# Reading an Antibody Interface on a SUMO-like Domain

## The surface under the binder

The binder, an antibody Fv, covers a mixed patch on its target: part of a β-strand, the helix that follows it, and the loop after the helix. The target is the Rad60/SUMO-like domain-containing protein from Kwoniella. Every structure and outcome below is computed, and no experiment has tested them. Residues are numbered sequentially along each chain shown.

Target sequence: MSASDSDSEPELLIEIQPTDGKAQMPFKVLPTTKFSKIFTAYEDRLNVDKGSYKYMYNGARIHRDGDSTPKMSEFKIGRQYVVEANLEQLGG

Starting design: VH: EVQLVESGAEVKKPGSSVKVSCKASGGSISSYAFSWVRQAPGQGLEWMGGILPISGTTNYAQKFQGRVTITADRSTSTVYMELSGLRSEDTAVYYCARDNNPFSYISFDLWGRGTLVTVSS VL: QSVLTQPPSASGTPGQRVTISCSGSSSILNISIFYWYQQLPGTAPKLLIYRNDERPSGVPDRFSGSKSGTSASLAISGLRSEDEADYYCATWDDSLFAVVFGGGTKLTVL

Structure prediction before any mutation:
């Protein structure tokens, strides 16, 4: 599976890979797209409650409700990245 | 102020097609997702399909698969819905609707005023 | 029939609290995230509640949403005459890969 950097696209790919056996899901995003929107869409598609997952990239947490973007994390256009979704038990 | 401006009302013959436009004022449509929702007279809301302009991905309700085409033109900030093979039961108000999340089709935070399409013999 | 079932009508008097239910079909077990739309007579729908219990800017806090399992409820406290409208619940149905709406509830303010 090759990276998409050879396609000259202004977008990049982020795959959400859960560790709990649920479906993994690719997203084609702009570098300025907030991670919170990606995570919200992932959770909505799976019909899981807000706060069900802790999101990790290279051992560092990407906060679900933050303002961070792939650009701020230095993700490059035309590349593919994997963000791990770890199931998190939250009292509510 | 951001608005969704739909094209005007249309009267159509059975078997023909209609193409309704939805121009988003005030910005790029790539930051949003768009859907078309119709409402027959005296009836409830019915989702027809949607488009994610960031990727060009479309998704259609099974009922309309093969008859509906949704497209987006980023250069004019306009989303279109074309419905073919019109029948009298397609008489409805057709709404375009926007989702603030560019990957989602359901949290419609902005709606057009609707376009009445009347299908009559 | 609709995946989401709503009562066709509801009523109340000014100042009362009313609730409108939205019940998912028992055959659809993965419905958990609900949205609510208000449609005033002769107008387009307006987003009232998203993702079960969140309100868009400009929606007063007397409107609230909740869910229990595959069912959702919209509550309107301090009912006002301008709340007279049709109310629709909605969800994403992953088995249909589609947005589904409830049949709508006509709220009358007496």

The target's strand offers hydrophobic F27 and V29 beside charged K28. Its helix presents K37, I38, T40, A41, D44 and R45, and its loop N47, V48, D49 and K50. In the starting model, heavy-chain F103 packs on F27, V29, T33, I38 and A41, while heavy-chain N101 bonds to K37. The light chain covers the helix end and the loop. This starting design is the first working design.

## Light-chain loops around N47

The first variant combines S to D at heavy-chain position 31, L to K at light-chain position 29 and W to F at light-chain position 92. It is predicted to strengthen binding greatly and becomes the working design. F92 still packs on target R45, as W92 did, and its backbone now hydrogen-bonds to N47. Light-chain T91 also gains a hydrogen bond to N47. Perhaps the smaller aromatic ring fits better here, but D31 and K29 make no steady contact, and the three effects cannot be separated.

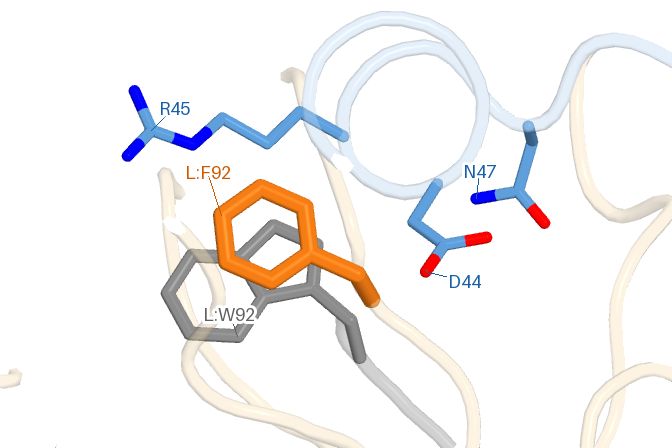
Close-up of W to F at light-chain position 92, with the old side chain gray, the new one orange and target residues D44, R45 and N47 blue. Dashes in these pictures mark polar contacts in a single prediction; the text counts only contacts that most of the models share.

Next come N to Y at light-chain position 30 and S to N at light-chain position 32. Predicted affinity falls, so the working design stands. Y30 gains a backbone hydrogen bond to target N47, and N32 bonds to N47 too. However, S32's hydrogen bond to D49 is gone, and neighbouring I33 loses its backbone bond to N47. The bulkier side chains may disturb this loop.

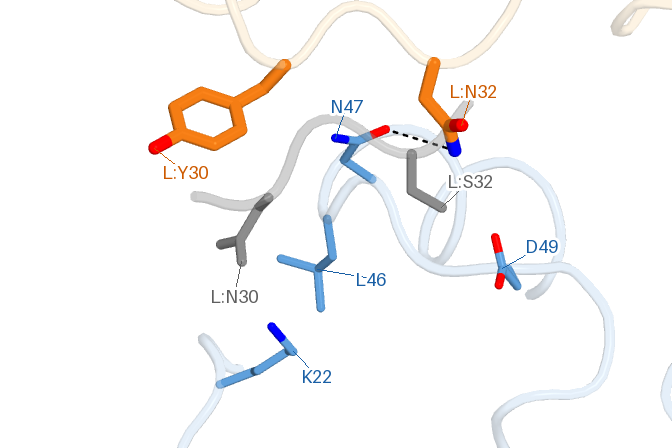
Close-up of S to N at position 32 and N to Y at position 30 of the light chain, with target residues K22, L46, N47 and D49.

Another variant carries S to A at light-chain position 32 and I to T at light-chain position 33. It is predicted to weaken binding severely and is set aside. S32 and I33 had both bonded to target N47 through their backbones and packed against it; the model cannot place their replacements reliably. Threonine is less hydrophobic than isoleucine, a plausible part of the loss.

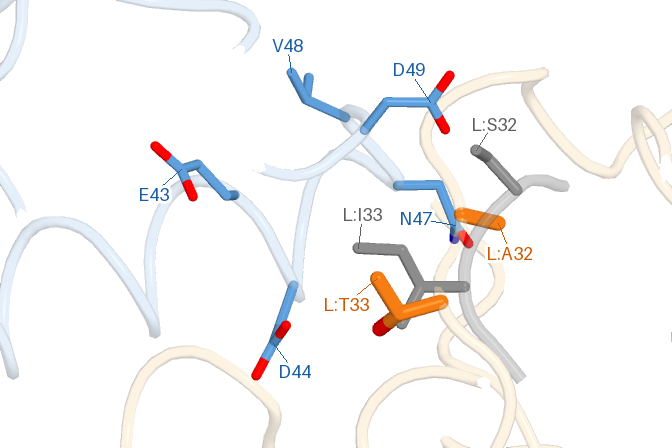
Close-up of I to T at position 33 and S to A at position 32 of the light chain, laid onto the earlier design's pose, with target residues E43, D44, N47, V48 and D49.

The following variant joins P to Y at heavy-chain position 102, I to F at light-chain position 33 and T to L at light-chain position 91. Predicted affinity falls sharply, and the working design is kept. P102 had only grazed target K37, but I33 and T91 both held N47. No trustworthy bound arrangement emerges. Leucine's side chain cannot form the hydrogen bond that threonine made, which may contribute.

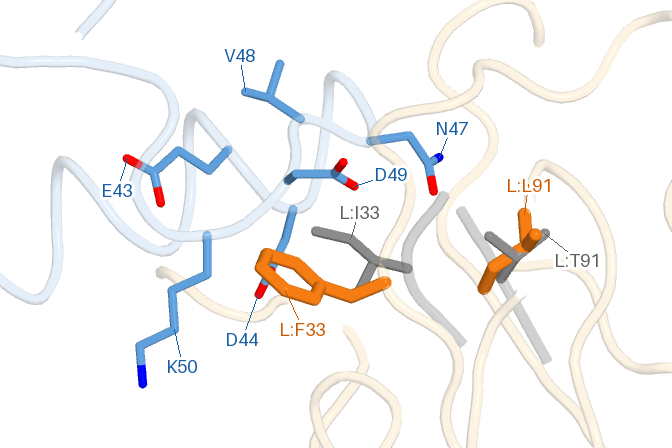
Close-up of I to F at position 33 and T to L at position 91 of the light chain, laid onto the earlier design's pose, with target residues E43, D44, N47, V48, D49 and K50.

## Heavy-chain F103 and the loops beside it

Now the heavy chain takes I to K at position 54, F to H at position 103 and I to T at position 106. This variant is predicted to weaken binding severely, so nothing is carried forward. Before, I54 packed on target L30, and F103 packed on F27, V29, T33 and I38; afterwards, the pose is too uncertain to read. All three changes put more polar side chains where hydrophobic ones sat, a likely cost.

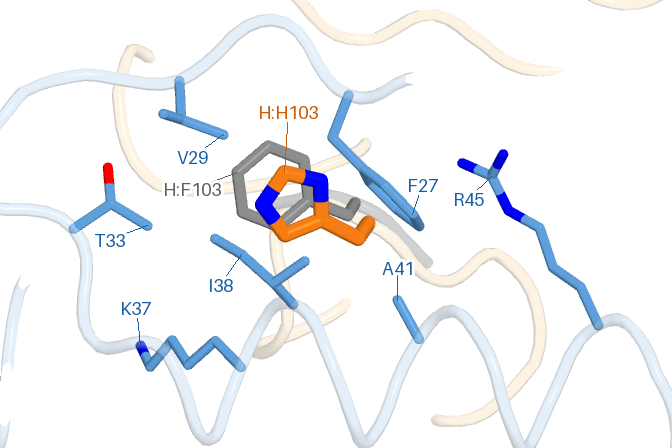
Close-up of F to H at heavy-chain position 103, laid onto the earlier design's pose, with target residues F27, V29, T33, K37, I38, A41 and R45.

On the light chain, D to S at position 94 is paired with F to E at position 97. Predicted affinity rises, and this variant becomes the working design. D94 had made only marginal contact; S94's side chain hydrogen-bonds to the backbone of target R45 and L46. E97 gives up F97's packing on R45 without a steady replacement. Serine's small, polar side chain probably suits the exposed backbone, though the pair was tested together.

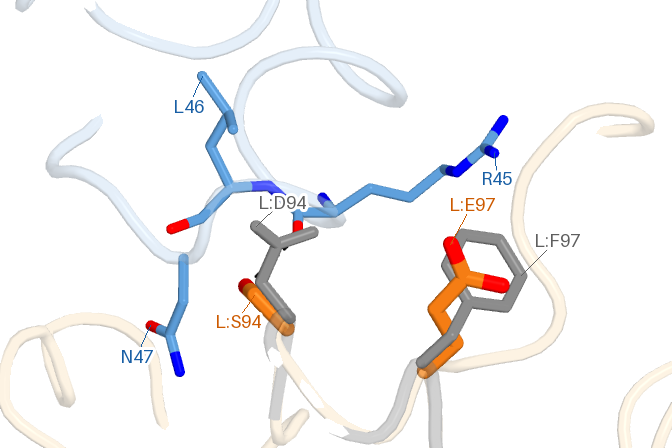
Close-up of D to S at position 94 and F to E at position 97 of the light chain, with target residues R45, L46 and N47.

The next variant has F to S at heavy-chain position 103 and N to T at light-chain position 30. It is predicted to weaken binding severely and is not kept. F103 had packed on target F27, V29, T33, K37 and I38, while N30's backbone bonded to N47. Neither new contact can be modelled dependably. Small, polar serine cannot replace phenylalanine's broad hydrophobic surface, which probably matters.

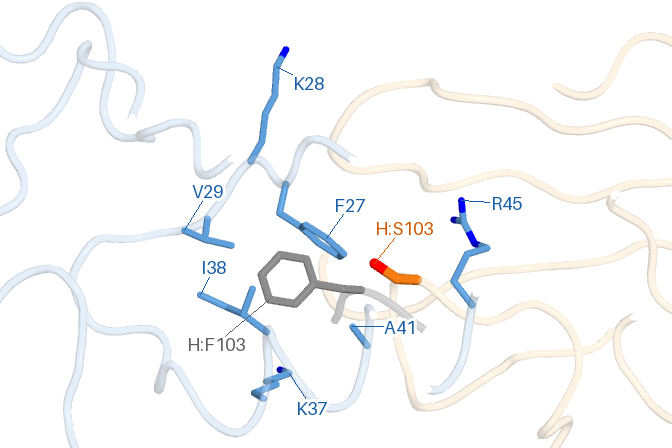
Close-up of F to S at heavy-chain position 103, with target residues F27, K28, V29, K37, I38, A41 and R45.

S to H at heavy-chain position 30 then joins I to Y at light-chain position 31. Predicted affinity drops steeply, leaving the working design unchanged. H30, like S30, has no steady contact, and Y31 merely grazes target N47, as I31 did. Light-chain D53 even gains a salt bridge with K50, while heavy-chain I106 loses its packing on R45. These contacts do not explain so large a fall.

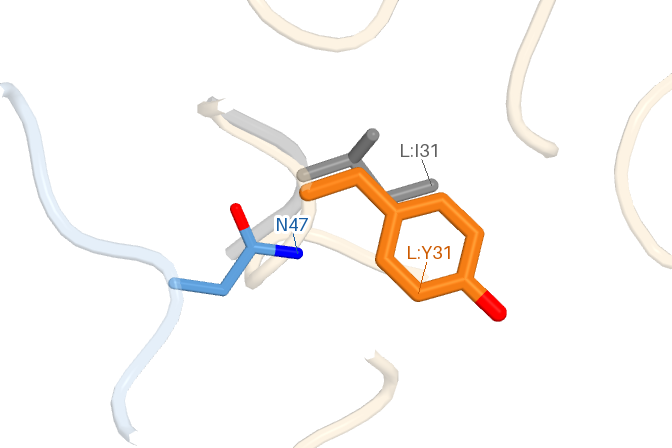
Close-up of I to Y at light-chain position 31, with target residue N47.

Three light-chain substitutions follow: I to Y at position 33, R to N at position 51 and S to E at position 94. Together they are predicted to weaken binding severely, and the working design remains. It had I33 on target N47 and V48, R51 in a salt bridge with D44, and S94 bonded to the backbone of R45 and L46. The variant's own pose is unreliable. Neutral asparagine cannot form R51's salt bridge, one likely loss among several.

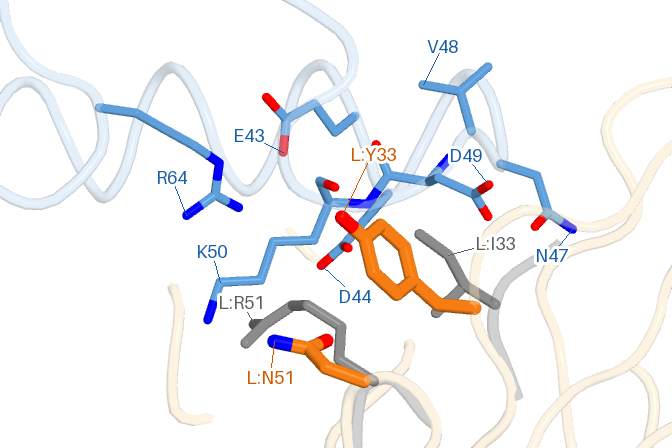
Close-up of I to Y at position 33 and R to N at position 51 of the light chain, laid onto the earlier design's pose, with target residues E43, D44, N47, V48, D49, K50 and R64.

## The strand edge at K28

Two heavy-chain substitutions come next, A to G at position 33 and S to Y at position 55. Predicted affinity rises, and both are carried forward in the working design. S55 had hardly met target K28; Y55 packs on it, and its side chain hydrogen-bonds to K28's backbone. Tyrosine offers both a large surface and a polar group, which may explain the gain. G33 touches nothing steadily, but its share remains unknown.

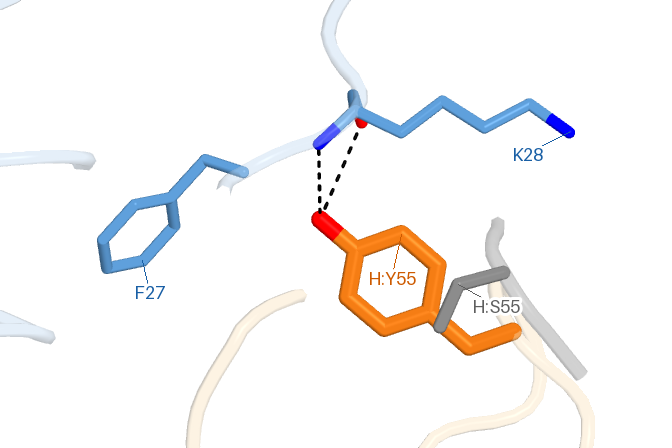
Close-up of S to Y at heavy-chain position 55, with target residues F27 and K28.

The next variant makes F to Y at heavy-chain position 103 and N to V at light-chain position 30. It is predicted to weaken binding severely and is dropped. Y103 keeps packing on target F27, V29, T33 and I38, and adds hydrogen bonds to T33 and to the backbone of L30. Meanwhile, V30 loses N30's backbone bond to N47. Tyrosine's hydroxyl may be costly in a largely hydrophobic site, but the contacts do not settle the matter.

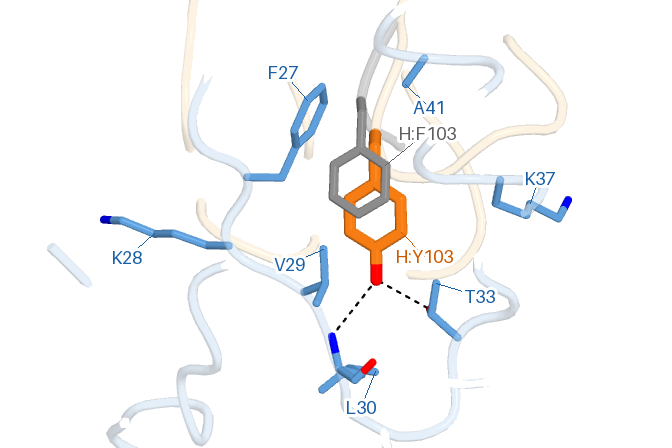
Close-up of F to Y at heavy-chain position 103, with target residues F27, K28, V29, L30, T33, K37 and A41.

## Across the helix and its following loop

N to Q at heavy-chain position 101 is combined with I to R at light-chain position 31. Predicted affinity falls sharply; the working design is retained. N101 packs on target K37 and bonds to its backbone, whereas I31 only skims N47. The model is not confident about either replacement. Glutamine keeps the amide but is longer, so it may not fit the same space.

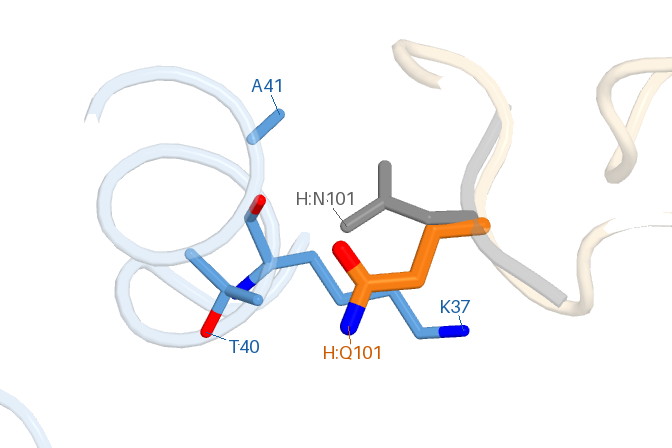
Close-up of N to Q at heavy-chain position 101, laid onto the earlier design's pose, with target residues K37, T40 and A41.

A light-chain trio comes next: N to Y at position 30, I to S at position 31 and Y to D at position 35. It is predicted to weaken binding severely and goes no further. Y35 had hydrogen-bonded to target D44, and N30's backbone to N47. The new placement is unclear, but D35 would bring negative charge towards negative D44, a plausible penalty.

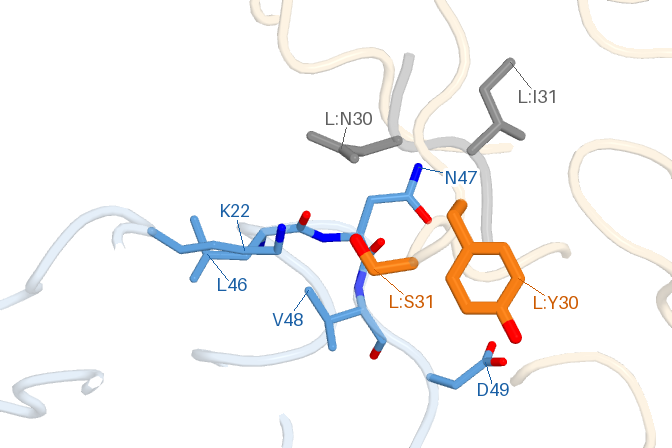
Close-up of I to S at position 31 and N to Y at position 30 of the light chain, laid onto the earlier design's pose, with target residues K22, L46, N47, V48 and D49.

L to H at heavy-chain position 52 and R to L at light-chain position 51 make up another variant. Predicted affinity falls heavily, and the working design holds. L52 had little contact with target R45, but R51 packed on T40 and formed a salt bridge with D44. Uncharged leucine cannot form that bridge, a likely loss even though R51 also sits near like-charged R64. No reliable new pose is available.

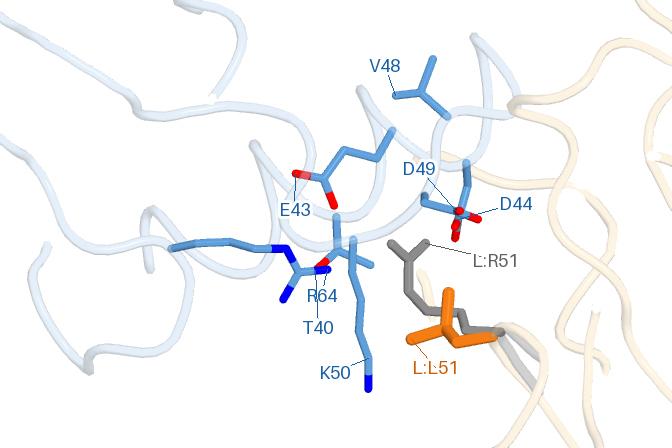
Close-up of R to L at light-chain position 51, laid onto the earlier design's pose, with target residues T40, E43, D44, V48, D49, K50 and R64.

The next set is N to Y at heavy-chain position 101, Y to R at light-chain position 35 and T to V at light-chain position 91. This variant is predicted to weaken binding severely and is discarded. It replaces residues that had bonded to target K37, D44 and N47 respectively, and the resulting pose cannot be trusted. Valine's side chain cannot hydrogen-bond to N47, a possible contributor.

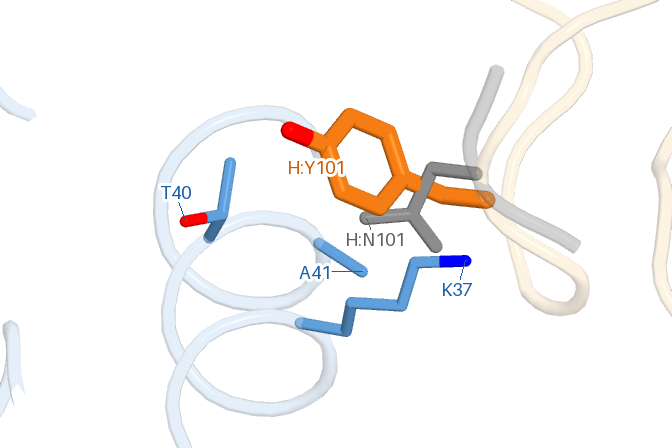
Close-up of N to Y at heavy-chain position 101, with target residues K37, T40 and A41.

Finally, the light chain receives S to V at position 32 and T to K at position 91. Predicted affinity falls sharply, so the working design is unchanged. V32 only brushes target N47, losing S32's backbone bond and its packing on V48, while K91 has no steady contact. N30's backbone bond to N47 disappears too. Lysine's extra length and charge may suit this spot poorly.

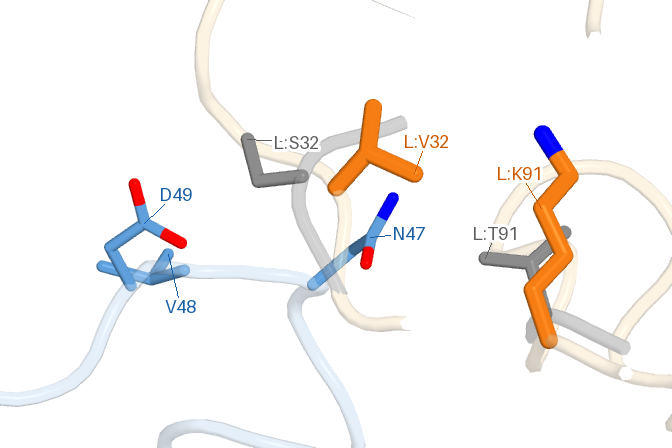
Close-up of S to V at position 32 and T to K at position 91 of the light chain, with target residues N47, V48 and D49.

The overall best is therefore the variant that introduced heavy-chain G33 and Y55, built on the earlier gains. Its predicted affinity is far above that of the starting design.

Final design: VH: EVQLVESGAEVKKPGSSVKVSCKASGGSISDYGFSWVRQAPGQGLEWMGGILPIYGTTNYAQKFQGRVTITADRSTSTVYMELSGLRSEDTAVYYCARDNNPFSYISFDLWGRGTLVTVSS VL: QSVLTQPPSASGTPGQRVTISCSGSSSIKNISIFYWYQQLPGTAPKLLIYRNDERPSGVPDRFSGSKSGTSASLAISGLRSEDEADYYCATFDSSLEAVVFGGGTKLTVL

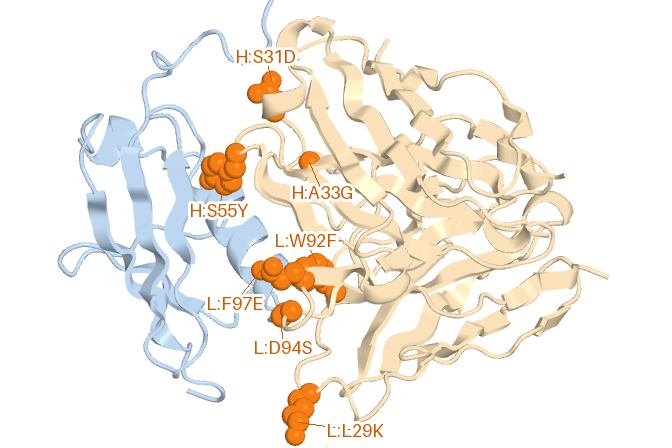
The whole final complex, with the target pale blue, the binder pale orange and the side chains that differ from the start shown as orange spheres.

## What this target wants from a binder

The predictions favor a large hydrophobic side chain at heavy-chain 103, against target F27, V29, T33 and I38. Histidine, serine and tyrosine all appear in much weaker variants, always with other substitutions. Heavy-chain 101 favors asparagine at K37; longer glutamine and bulkier tyrosine both accompany large losses. At heavy-chain 55, tyrosine looks useful for packing on K28 and bonding to its backbone, although it arrived with G33.

On the light chain, the predictions favor keeping N30, S32, I33 and T91 around target N47. Every replacement tried at these positions belongs to a weaker variant, whether polar, bulky or hydrophobic, but none was tested alone. Y35 and R51 are best kept facing D44: avoid adding negative charge at 35 or removing positive charge at 51. Phenylalanine at 92 and serine at 94 suit the R45 and L46 region in the best model, while glutamate at 94 appears in a failed combination. Position 97 seems less demanding, since its packing was lost in a variant that improved overall.

The broad lesson is to match each part of the patch: hydrophobic bulk on the strand and helix, compact polar groups near exposed backbone, and opposite charge at D44. An added contact alone is no guarantee of stronger predicted binding.